Researcher: The target is a site-specific integrase from Aliarcobacter butzleri: MKKKKFTKIRENITEVEYQKLLIYLNGKEDLTTNTKNNLRKTFILLFFTGMRVNEVKQLKIKDINIIFEKEELIIVTHKTRKERKLFFSKEAIKQIKKHFVFDDNSKDEDFIITTKGNPLKTPNSSTFIAKVNSFIQEVLGHRYSSHSFRAE

The starting nanobody, numbered sequentially along its chain, is: QVQLVETGGGLVQAGGSLRLSCVASGGTSNIFIMGWFRQAPGKERDFVAGILVVFGVTYYQDSVKGRFTISRDNAKNTVYLQMNSLKPEDTAVYYCKAESPPSLGGDDPGEVWGRGTLVTVSS

Predicted starting complex, target first:
């Protein structure tokens, strides 16, 4: 169940703006390869799924497999201790499959968003969320954040 | 292993035109983004133009917008930079860059740079 809905003062991200984030990230030379790939994966998933950044960060390969097979995923939100059931359209799944390369050797417990490429480690949540929001604002301006991917 | 080779640089007078080519070879899997960057003497490397291959979307640094055009020939694995109305401040080594799609699981792909091609614009 959603909490009280706030009227957003931030702009919703268009497809053109999402594409701008990906292209601008390509031009960043002061980020590590791992950081750039984590951001790219995050923007793709945010745009096509409407997930929250902390939900994307927690994803493992087994969750991707459930999404592809069942078109849904149940996530437990640590701060509220509530379950959140997410639904994924066939079109969203098609787009995810189009924008990623898949490795047959990946394991169910491997994270999608990794620390230094280690599949068993994922970055600190508050640090990663801040990094994502900072990059969005650098490219699109103050009125944007990771919540801008989640149109009402 | 993917390699990028830039060609088409040279000496040109201000107001002139050049067309740069970047040919990708050696295991060219799907390419996600290609772009042109340049480095003037004594300066850091700057973005010039890019193409998001999956969407066919292009974008440009403000200083070159309207003068430069990036395009792609998928059949030849080649990206072009058409540079018109060249100015002395466009003098730089121009580099091509390519990135593959990110991976779900396994190793993430790196980025690949060409060796560069010199463009000199005289007044």
């Amino acid at each position: 169940m959603k909490k009280k809905k706030f009227t957003k003062i931030r702009e919703n991200i268009t497809e053109v703006e999402y594409q701008k984030l990906l292209i601008y990230l390509n031009g960043k030379e002061d980020l590590t390869t791992n950081t750039k790939n984590n951001l790219r994966k995050t923007f793709i998933l945010l745009f096509f799924t409407g997930m929250r950044v902390n939900e994307v960060k927690q994803l493992k390969i087994k969750d991707i497999n459930i999404i592809f097979e069942k078109e849904e995923l149940i996530i437990v939100t640590h701060k509220t201790r509530k379950e959140r059931k997410l639904f994924f359209s066939k079109e969203a799944i098609k787009q995810i499959k189009k924008h990623f390369v898949f490795d047959d050797n990946s394991k169910d417990e491997d994270f999608i968003i990794t620390t230094k490429g280690n599949p068993l480690k994922t970055p600190n949540s508050s640090t990663f969320i801040a990094k994502v929001n900072s990059f969005i604002q650098e490219v699109l301006g103050h009125r944007y954040s990771s919540h801008s991917f989640r149109a009402e | 292993q993917v390699q990028l080779v830039e060609t088409g640089g040279g000496l040109v007078q201000a107001g002139g035109s050049l067309r740069l080519s970047c040919v990708a070879s050696g295991g060219t899997s799907n390419i996600f983004i290609m772009g042109w960057f340049r480095q003037a003497p004594g300066k850091e490397r700057d973005f010039v133009a890019g193409i998001l291959v999956v969407f066919g979307v292009t974008y440009y640094q403000d200083s070159v917008k309207g003068r430069f055009t990036i395009s792609r020939d998928n059949a030849k694995n080649t990206v072009y930079l058409q540079m018109n109305s060249l100015k002395p401040e466009d003098t730089a080594v121009y580099y091509c860059k390519a990135e593959s799609p990110p991976s779900l699981g396994g190793d993430d792909p790196g980025e690949v740079w060409g060796r560069g091609t010199l463009v000199t614009v005289s007044s």

Modeller: Every structure and binding outcome here comes from computation, not experiment.

Researcher: The first trial is L104G. Binder Leu104, in CDR3, rests against target Phe100, Phe102 and Ile112 and shares a backbone hydrogen bond with target Val101. Is the predicted effect enhancing, neutral or detrimental?

Modeller: Strongly detrimental, with no reliable bound pose predicted. Glycine probably leaves that hydrophobic pocket empty. The starting design remains our reference.

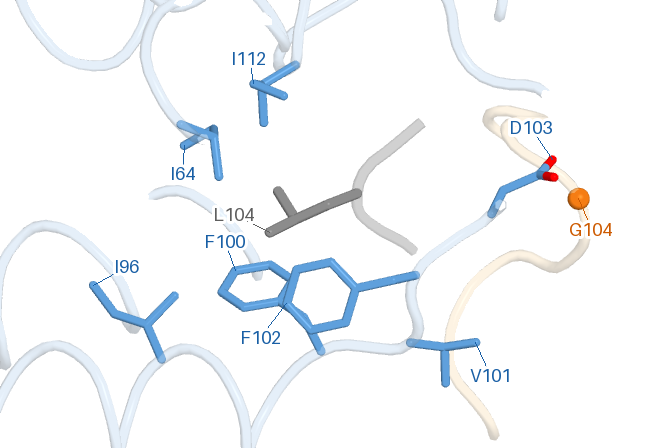
L104G is overlaid on the reference pose, with the old side chain gray, the new residue orange, and target residues including Phe100, Phe102 and Ile112 blue. These views use one predicted model apiece and draw its polar contacts as dashes; the text goes by what most predictions agree on, which may be fewer bonds.

Researcher: Binder Val54, in CDR2, only grazes target His99. Which way does V54P shift predicted affinity?

Modeller: Neither way, so valine stays. Proline makes no lasting contact, and there was probably little to lose.

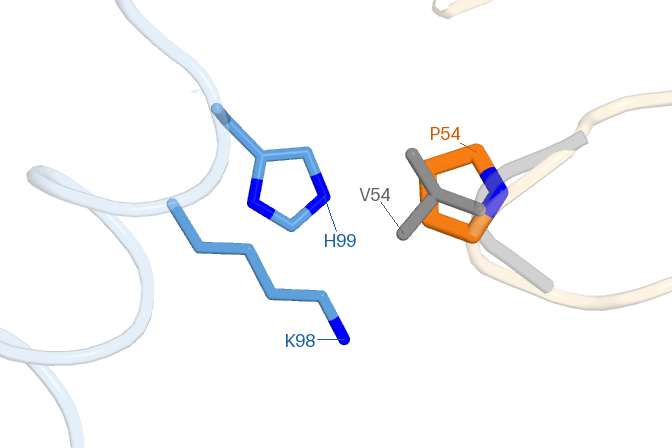
V54P is shown with target Lys98 and His99.

Researcher: In CDR2, binder Phe55 meets target Tyr18, Gln19 and His99, and binder Tyr59 meets target Ile23. Do F55L and Y59K, with L104Y at the pocket, strengthen the hold?

Modeller: No, predicted binding gets far weaker, without a dependable pose. Tyrosine may be too bulky for the pocket, but the swaps cannot be judged separately.

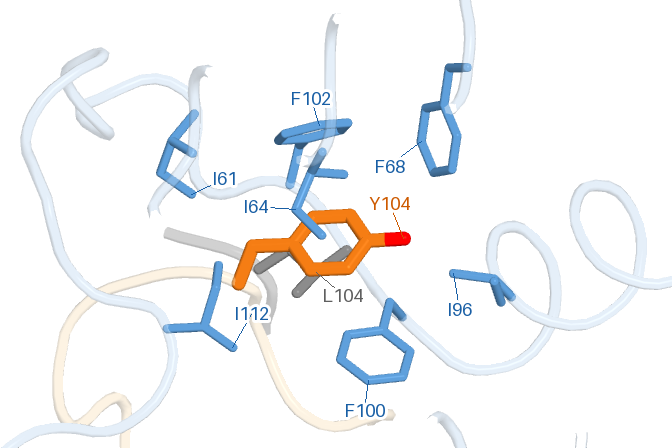
L104Y is shown with target Ile64, Phe100, Phe102 and Ile112.

Researcher: How would you classify L104N, replacing the pocket leucine alone?

Modeller: Very detrimental to predicted affinity. No convincing pose emerges, perhaps because burying a polar amide among hydrophobic side chains is costly.

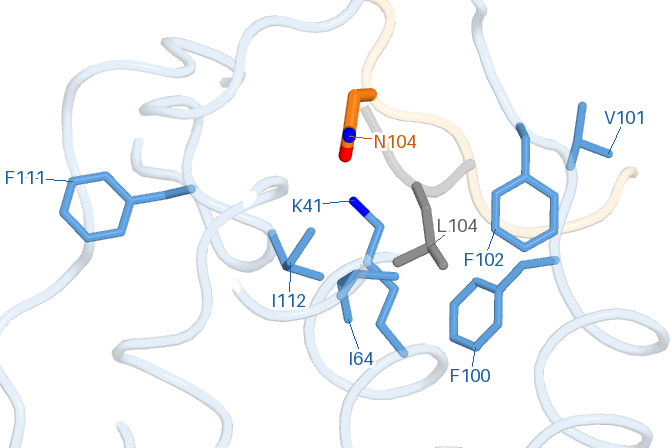
L104N is overlaid on the reference pose beside target Phe100, Phe102 and Ile112.

Researcher: Y59F, L104D and G105N alter the contact with target Ile23, the pocket leucine, and a glycine that brushes target Ile61, Asp103 and Ser106. Where does affinity go?

Modeller: Steeply downward in the prediction, with no trustworthy pose. A buried aspartate is a plausible cause, though this trial doesn't isolate it.

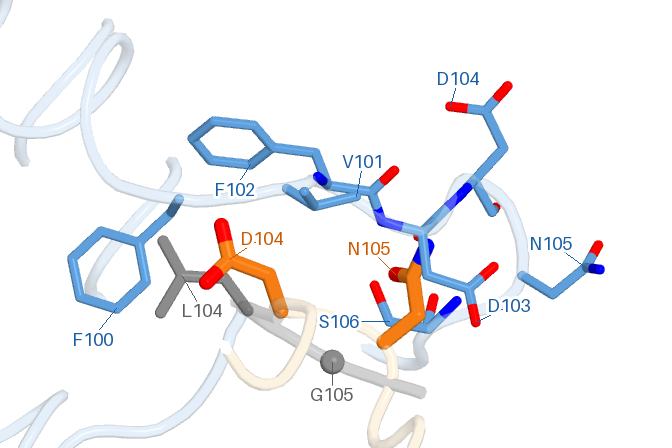
L104D and G105N are overlaid on the reference pose near target Phe100, Phe102, Asp103 and Ser106.

Researcher: Binder Phe32, in CDR1, touches target Leu22, Arg40 and His99. Does F32I, together with F55L and L104P, tighten the grip?

Modeller: No, modelled binding is much weaker and the pose is uncertain. Losing aromatic surface and losing the leucine could both contribute.

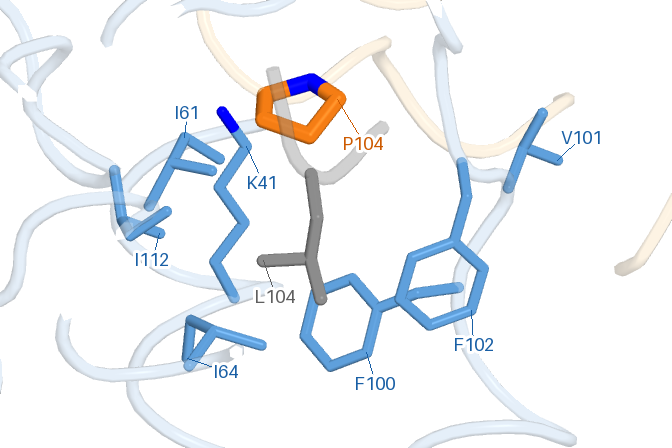
L104P is overlaid on the reference pose beside target Phe100, Val101 and Phe102.

Researcher: Is L104V, at the same pocket, enhancing, neutral or detrimental?

Modeller: Detrimental in the prediction, though less severely. Valine keeps the pocket contacts and adds a backbone hydrogen bond to target Asp103, while binder Val54 reaches target Lys98. Those contacts don't explain the drop; the shorter side chain may fill the pocket less well.

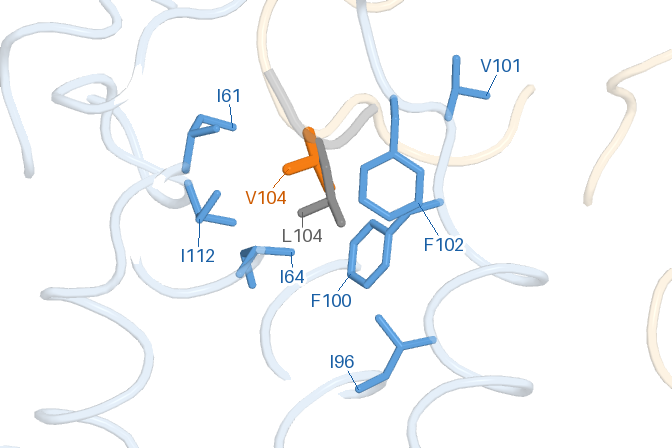
L104V is shown with target Phe100, Phe102 and Ile112.

Researcher: Next come F55Y, P101V and G110Y. Binder Phe55 lies against target Tyr18, Gln19 and His99. In CDR3, Pro101 touches target Val101, and Gly110 skims target Thr33. Which way does affinity move?

Modeller: Upward, as predicted for all three together, and this becomes the reference. Binder Tyr55 hydrogen-bonds to target Tyr18 and His99 and reaches target Phe48. Binder Val101 adds contact with target Phe100, while binder Tyr110 finds no stable partner. Nearby contacts shift both ways. The new hydroxyl and extra packing may help, but no single swap can take the credit.

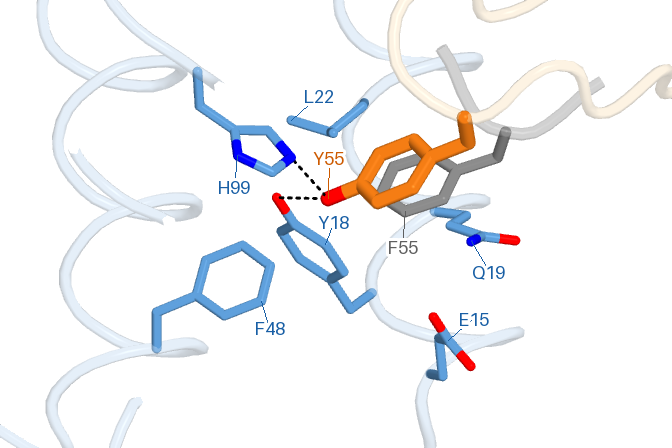
F55Y is shown with target Tyr18, Gln19, Phe48 and His99.

Researcher: In this reference, binder Leu104 also touches target Ile64. Does L104P alone strengthen binding?

Modeller: No, predicted binding weakens greatly, leaving no reliable pose. Proline lacks a backbone NH and leucine's reach, so it may spoil both the pairing with target Val101 and the pocket fit.

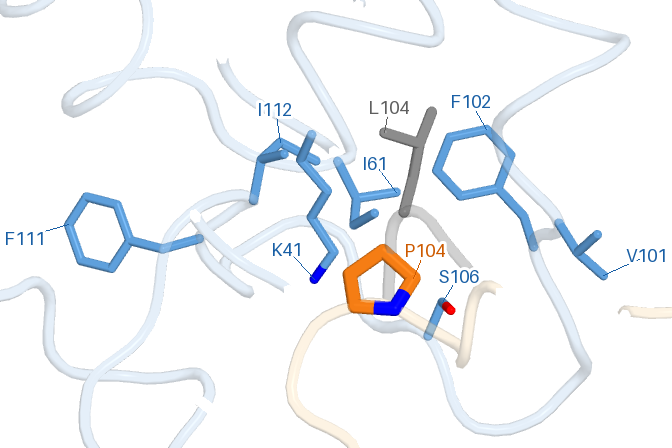
L104P is shown with target Val101, Phe102 and Ile112.

Researcher: Binder Ser100, in CDR3, has no consistent target contact. How would you classify S100P?

Modeller: Enhancing for predicted affinity, so it joins the reference. Proline has no steady partner either, but binder Asp108 gains contact with target Asn37 and a salt bridge to target Lys41, and binder Tyr110 meets target Thr33. Some packing against target Gln19 and Ile23 is lost. Proline may stiffen the loop in a useful shape.

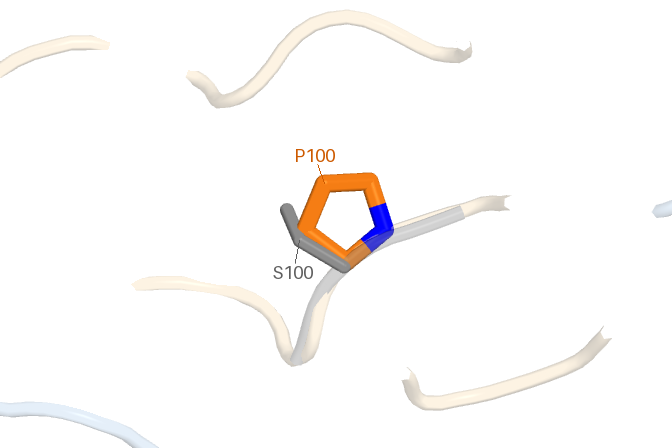
S100P is shown with no target residue close enough to draw.

Researcher: Binder Asn30, in CDR1, lightly touches target Val101. In which direction does N30L move affinity?

Modeller: Neither; predicted affinity is about level, and the swap is dropped. Leucine also just grazes that residue, probably too lightly for hydrophobicity to matter.

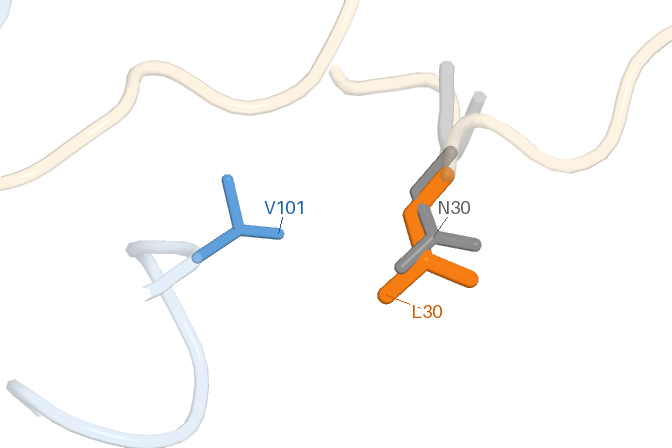
N30L is shown with target Val101.

Researcher: Does L104E, replacing the leucine among the target's phenylalanines and isoleucines, improve the hold?

Modeller: No, computed binding is far weaker, with no credible pose. The pocket probably cannot compensate for stripping water from a carboxylate.

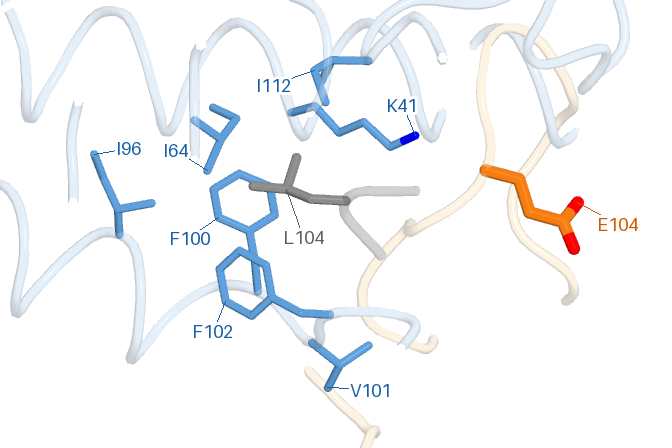
L104E is overlaid on the reference pose beside target Ile64, Phe100, Phe102 and Ile112.

Researcher: Binder Leu52, in CDR2, sits against Gln19, Leu22 and Ile23 on a target helix. Is L52D enhancing, neutral or detrimental?

Modeller: Highly detrimental in the model. Aspartate keeps only target Gln19. Binder Arg45 also loses its salt bridge to target Glu29, and binder Tyr55 its hydrogen bond to target Tyr18. A charge facing this hydrophobic patch seems to unsettle the wider interface.

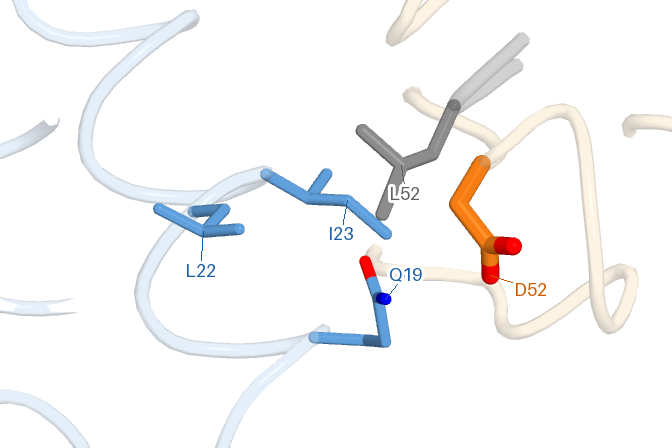
L52D is shown with target Gln19, Leu22 and Ile23.

Researcher: Binder Val101 leans on the target's Phe100 and Val101. Which way does V101I shift affinity?

Modeller: Neither way appreciably in the prediction, so valine stays. Isoleucine touches the same residues, and its extra carbon apparently adds little.

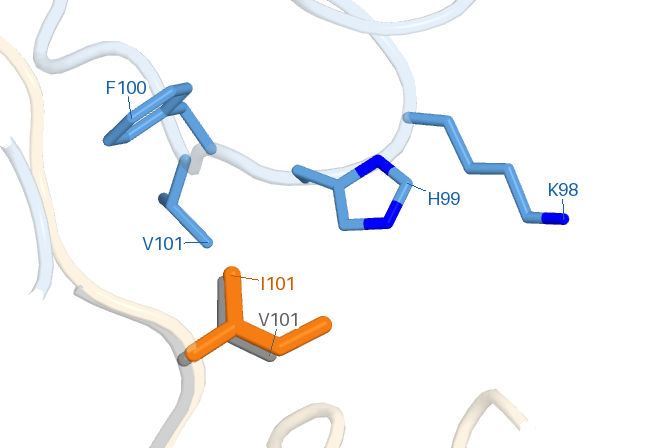
V101I is shown with target Phe100 and Val101.

Researcher: Does L52I, replacing the leucine against target Gln19, Leu22 and Ile23, strengthen binding?

Modeller: Yes, predicted binding strengthens, giving a new reference. Isoleucine keeps the same partners, and binder Ile33 gains target Leu22. Binder Glu111 gains a salt bridge to target Arg40, while binder Glu99 settles against that arginine and loses its bridge to target Lys36. The different branching may seat the binder better while keeping the patch covered.

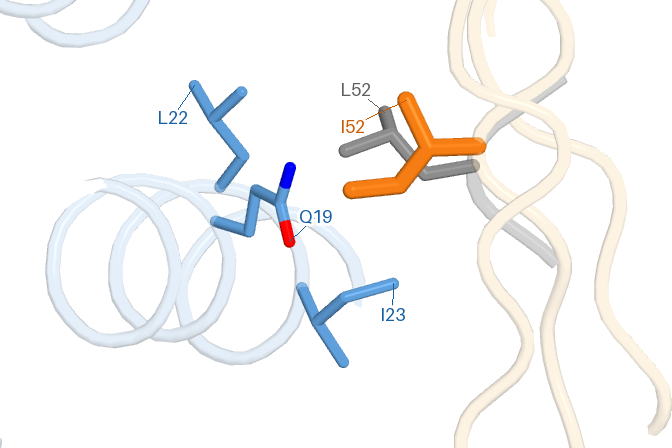
L52I is shown with target Gln19, Leu22 and Ile23.

Researcher: Binder Val57, in CDR2, now scarcely reaches target Gln19. How would you classify V57S?

Modeller: Enhancing in the prediction, and it enters the reference. Serine hydrogen-bonds to target Gln19, as does binder Tyr59, and binder Val54 gains packing against target His99. A small hydroxyl probably suits the glutamine's amide better than valine's methyl groups.

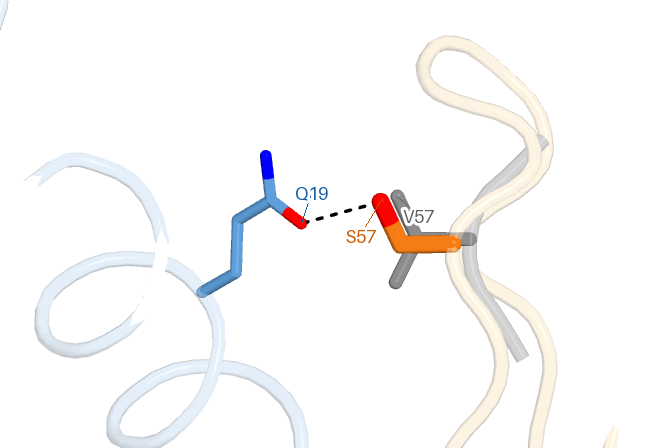
V57S is shown with target Gln19.

Researcher: Binder Glu111, in CDR3, forms salt bridges with target Lys36 and Arg40. Where does E111D take affinity?

Modeller: It is expected to stay about the same, so glutamate remains. The shorter aspartate bridges only to target Lys36, suggesting that the link to the arginine is dispensable here.

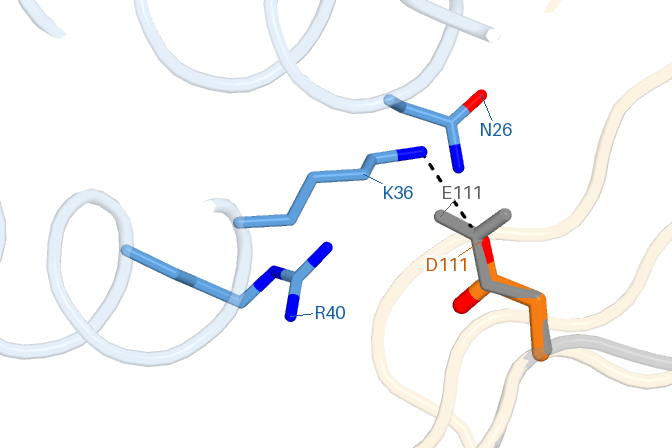
E111D is shown with target Asn26, Lys36 and Arg40.

Researcher: L104V, D108T and P109F come together in CDR3. Binder Leu104 occupies the pocket, Asp108 bonds with target Asn34 and Lys41, and Pro109's backbone hydrogen-bonds to target Asn37. Do these swaps strengthen the hold?

Modeller: No, predicted binding is far weaker. Valine stays in the pocket, but binder Thr108 and Phe109 merely brush target Asn37, and the polar bonds at those positions vanish. Valine alone hurt an earlier reference, and these losses probably add to that, though their shares are unknown.

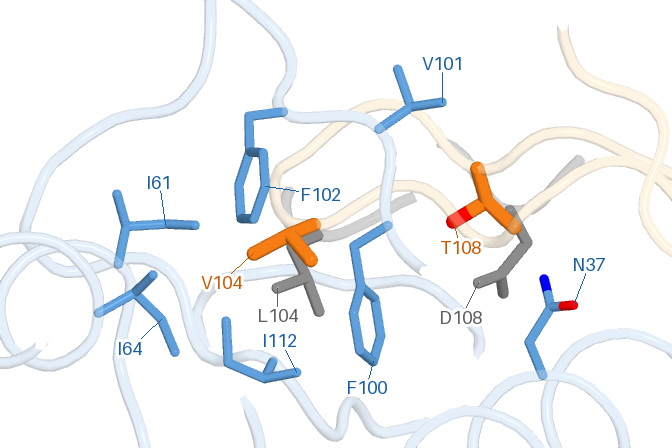
L104V and D108T are shown with target Asn37, Phe100, Phe102 and Ile112.

Researcher: Which design is best overall?

Modeller: The one carrying L52I, F55Y, V57S, S100P, P101V and G110Y. Its interface is modelled with confidence, and it is predicted to bind far better than the start. Its sequence is: QVQLVETGGGLVQAGGSLRLSCVASGGTSNIFIMGWFRQAPGKERDFVAGIIVVYGSTYYQDSVKGRFTISRDNAKNTVYLQMNSLKPEDTAVYYCKAEPVPSLGGDDPYEVWGRGTLVTVSS

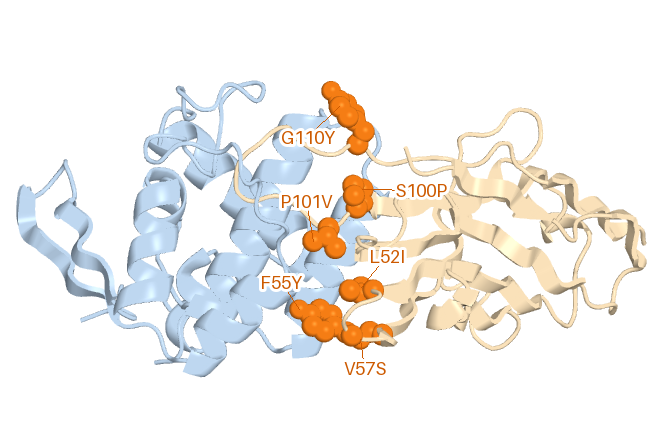
The whole final complex shows the target in pale blue and the binder in pale orange, with side chains that differ from the start as orange spheres.

Researcher: What does this target want from a binder?

Modeller: The predictions favor leucine at binder position 104, set among target Ile64, Phe100, Phe102 and Ile112, with its backbone paired to target Val101. They also favor a hydrophobic residue at binder 52, isoleucine over leucine, against target Leu22 and Ile23.

Around those anchors, they favor serine at binder 57 to bond with target Gln19, and proline at binder 100, probably to shape CDR3. Binder Tyr55, Val101 and Tyr110 are supported only as a group. Acidic CDR3 residues complement target Lys36, Arg40 and Lys41, while binder positions 30, 54, 101 and 111 tolerate the swaps tried.

They argue against aspartate at binder 52, against shrinking Leu104 or making it polar, charged or proline, and, less certainly, against giving up the polar bonds of binder Asp108 and Pro109.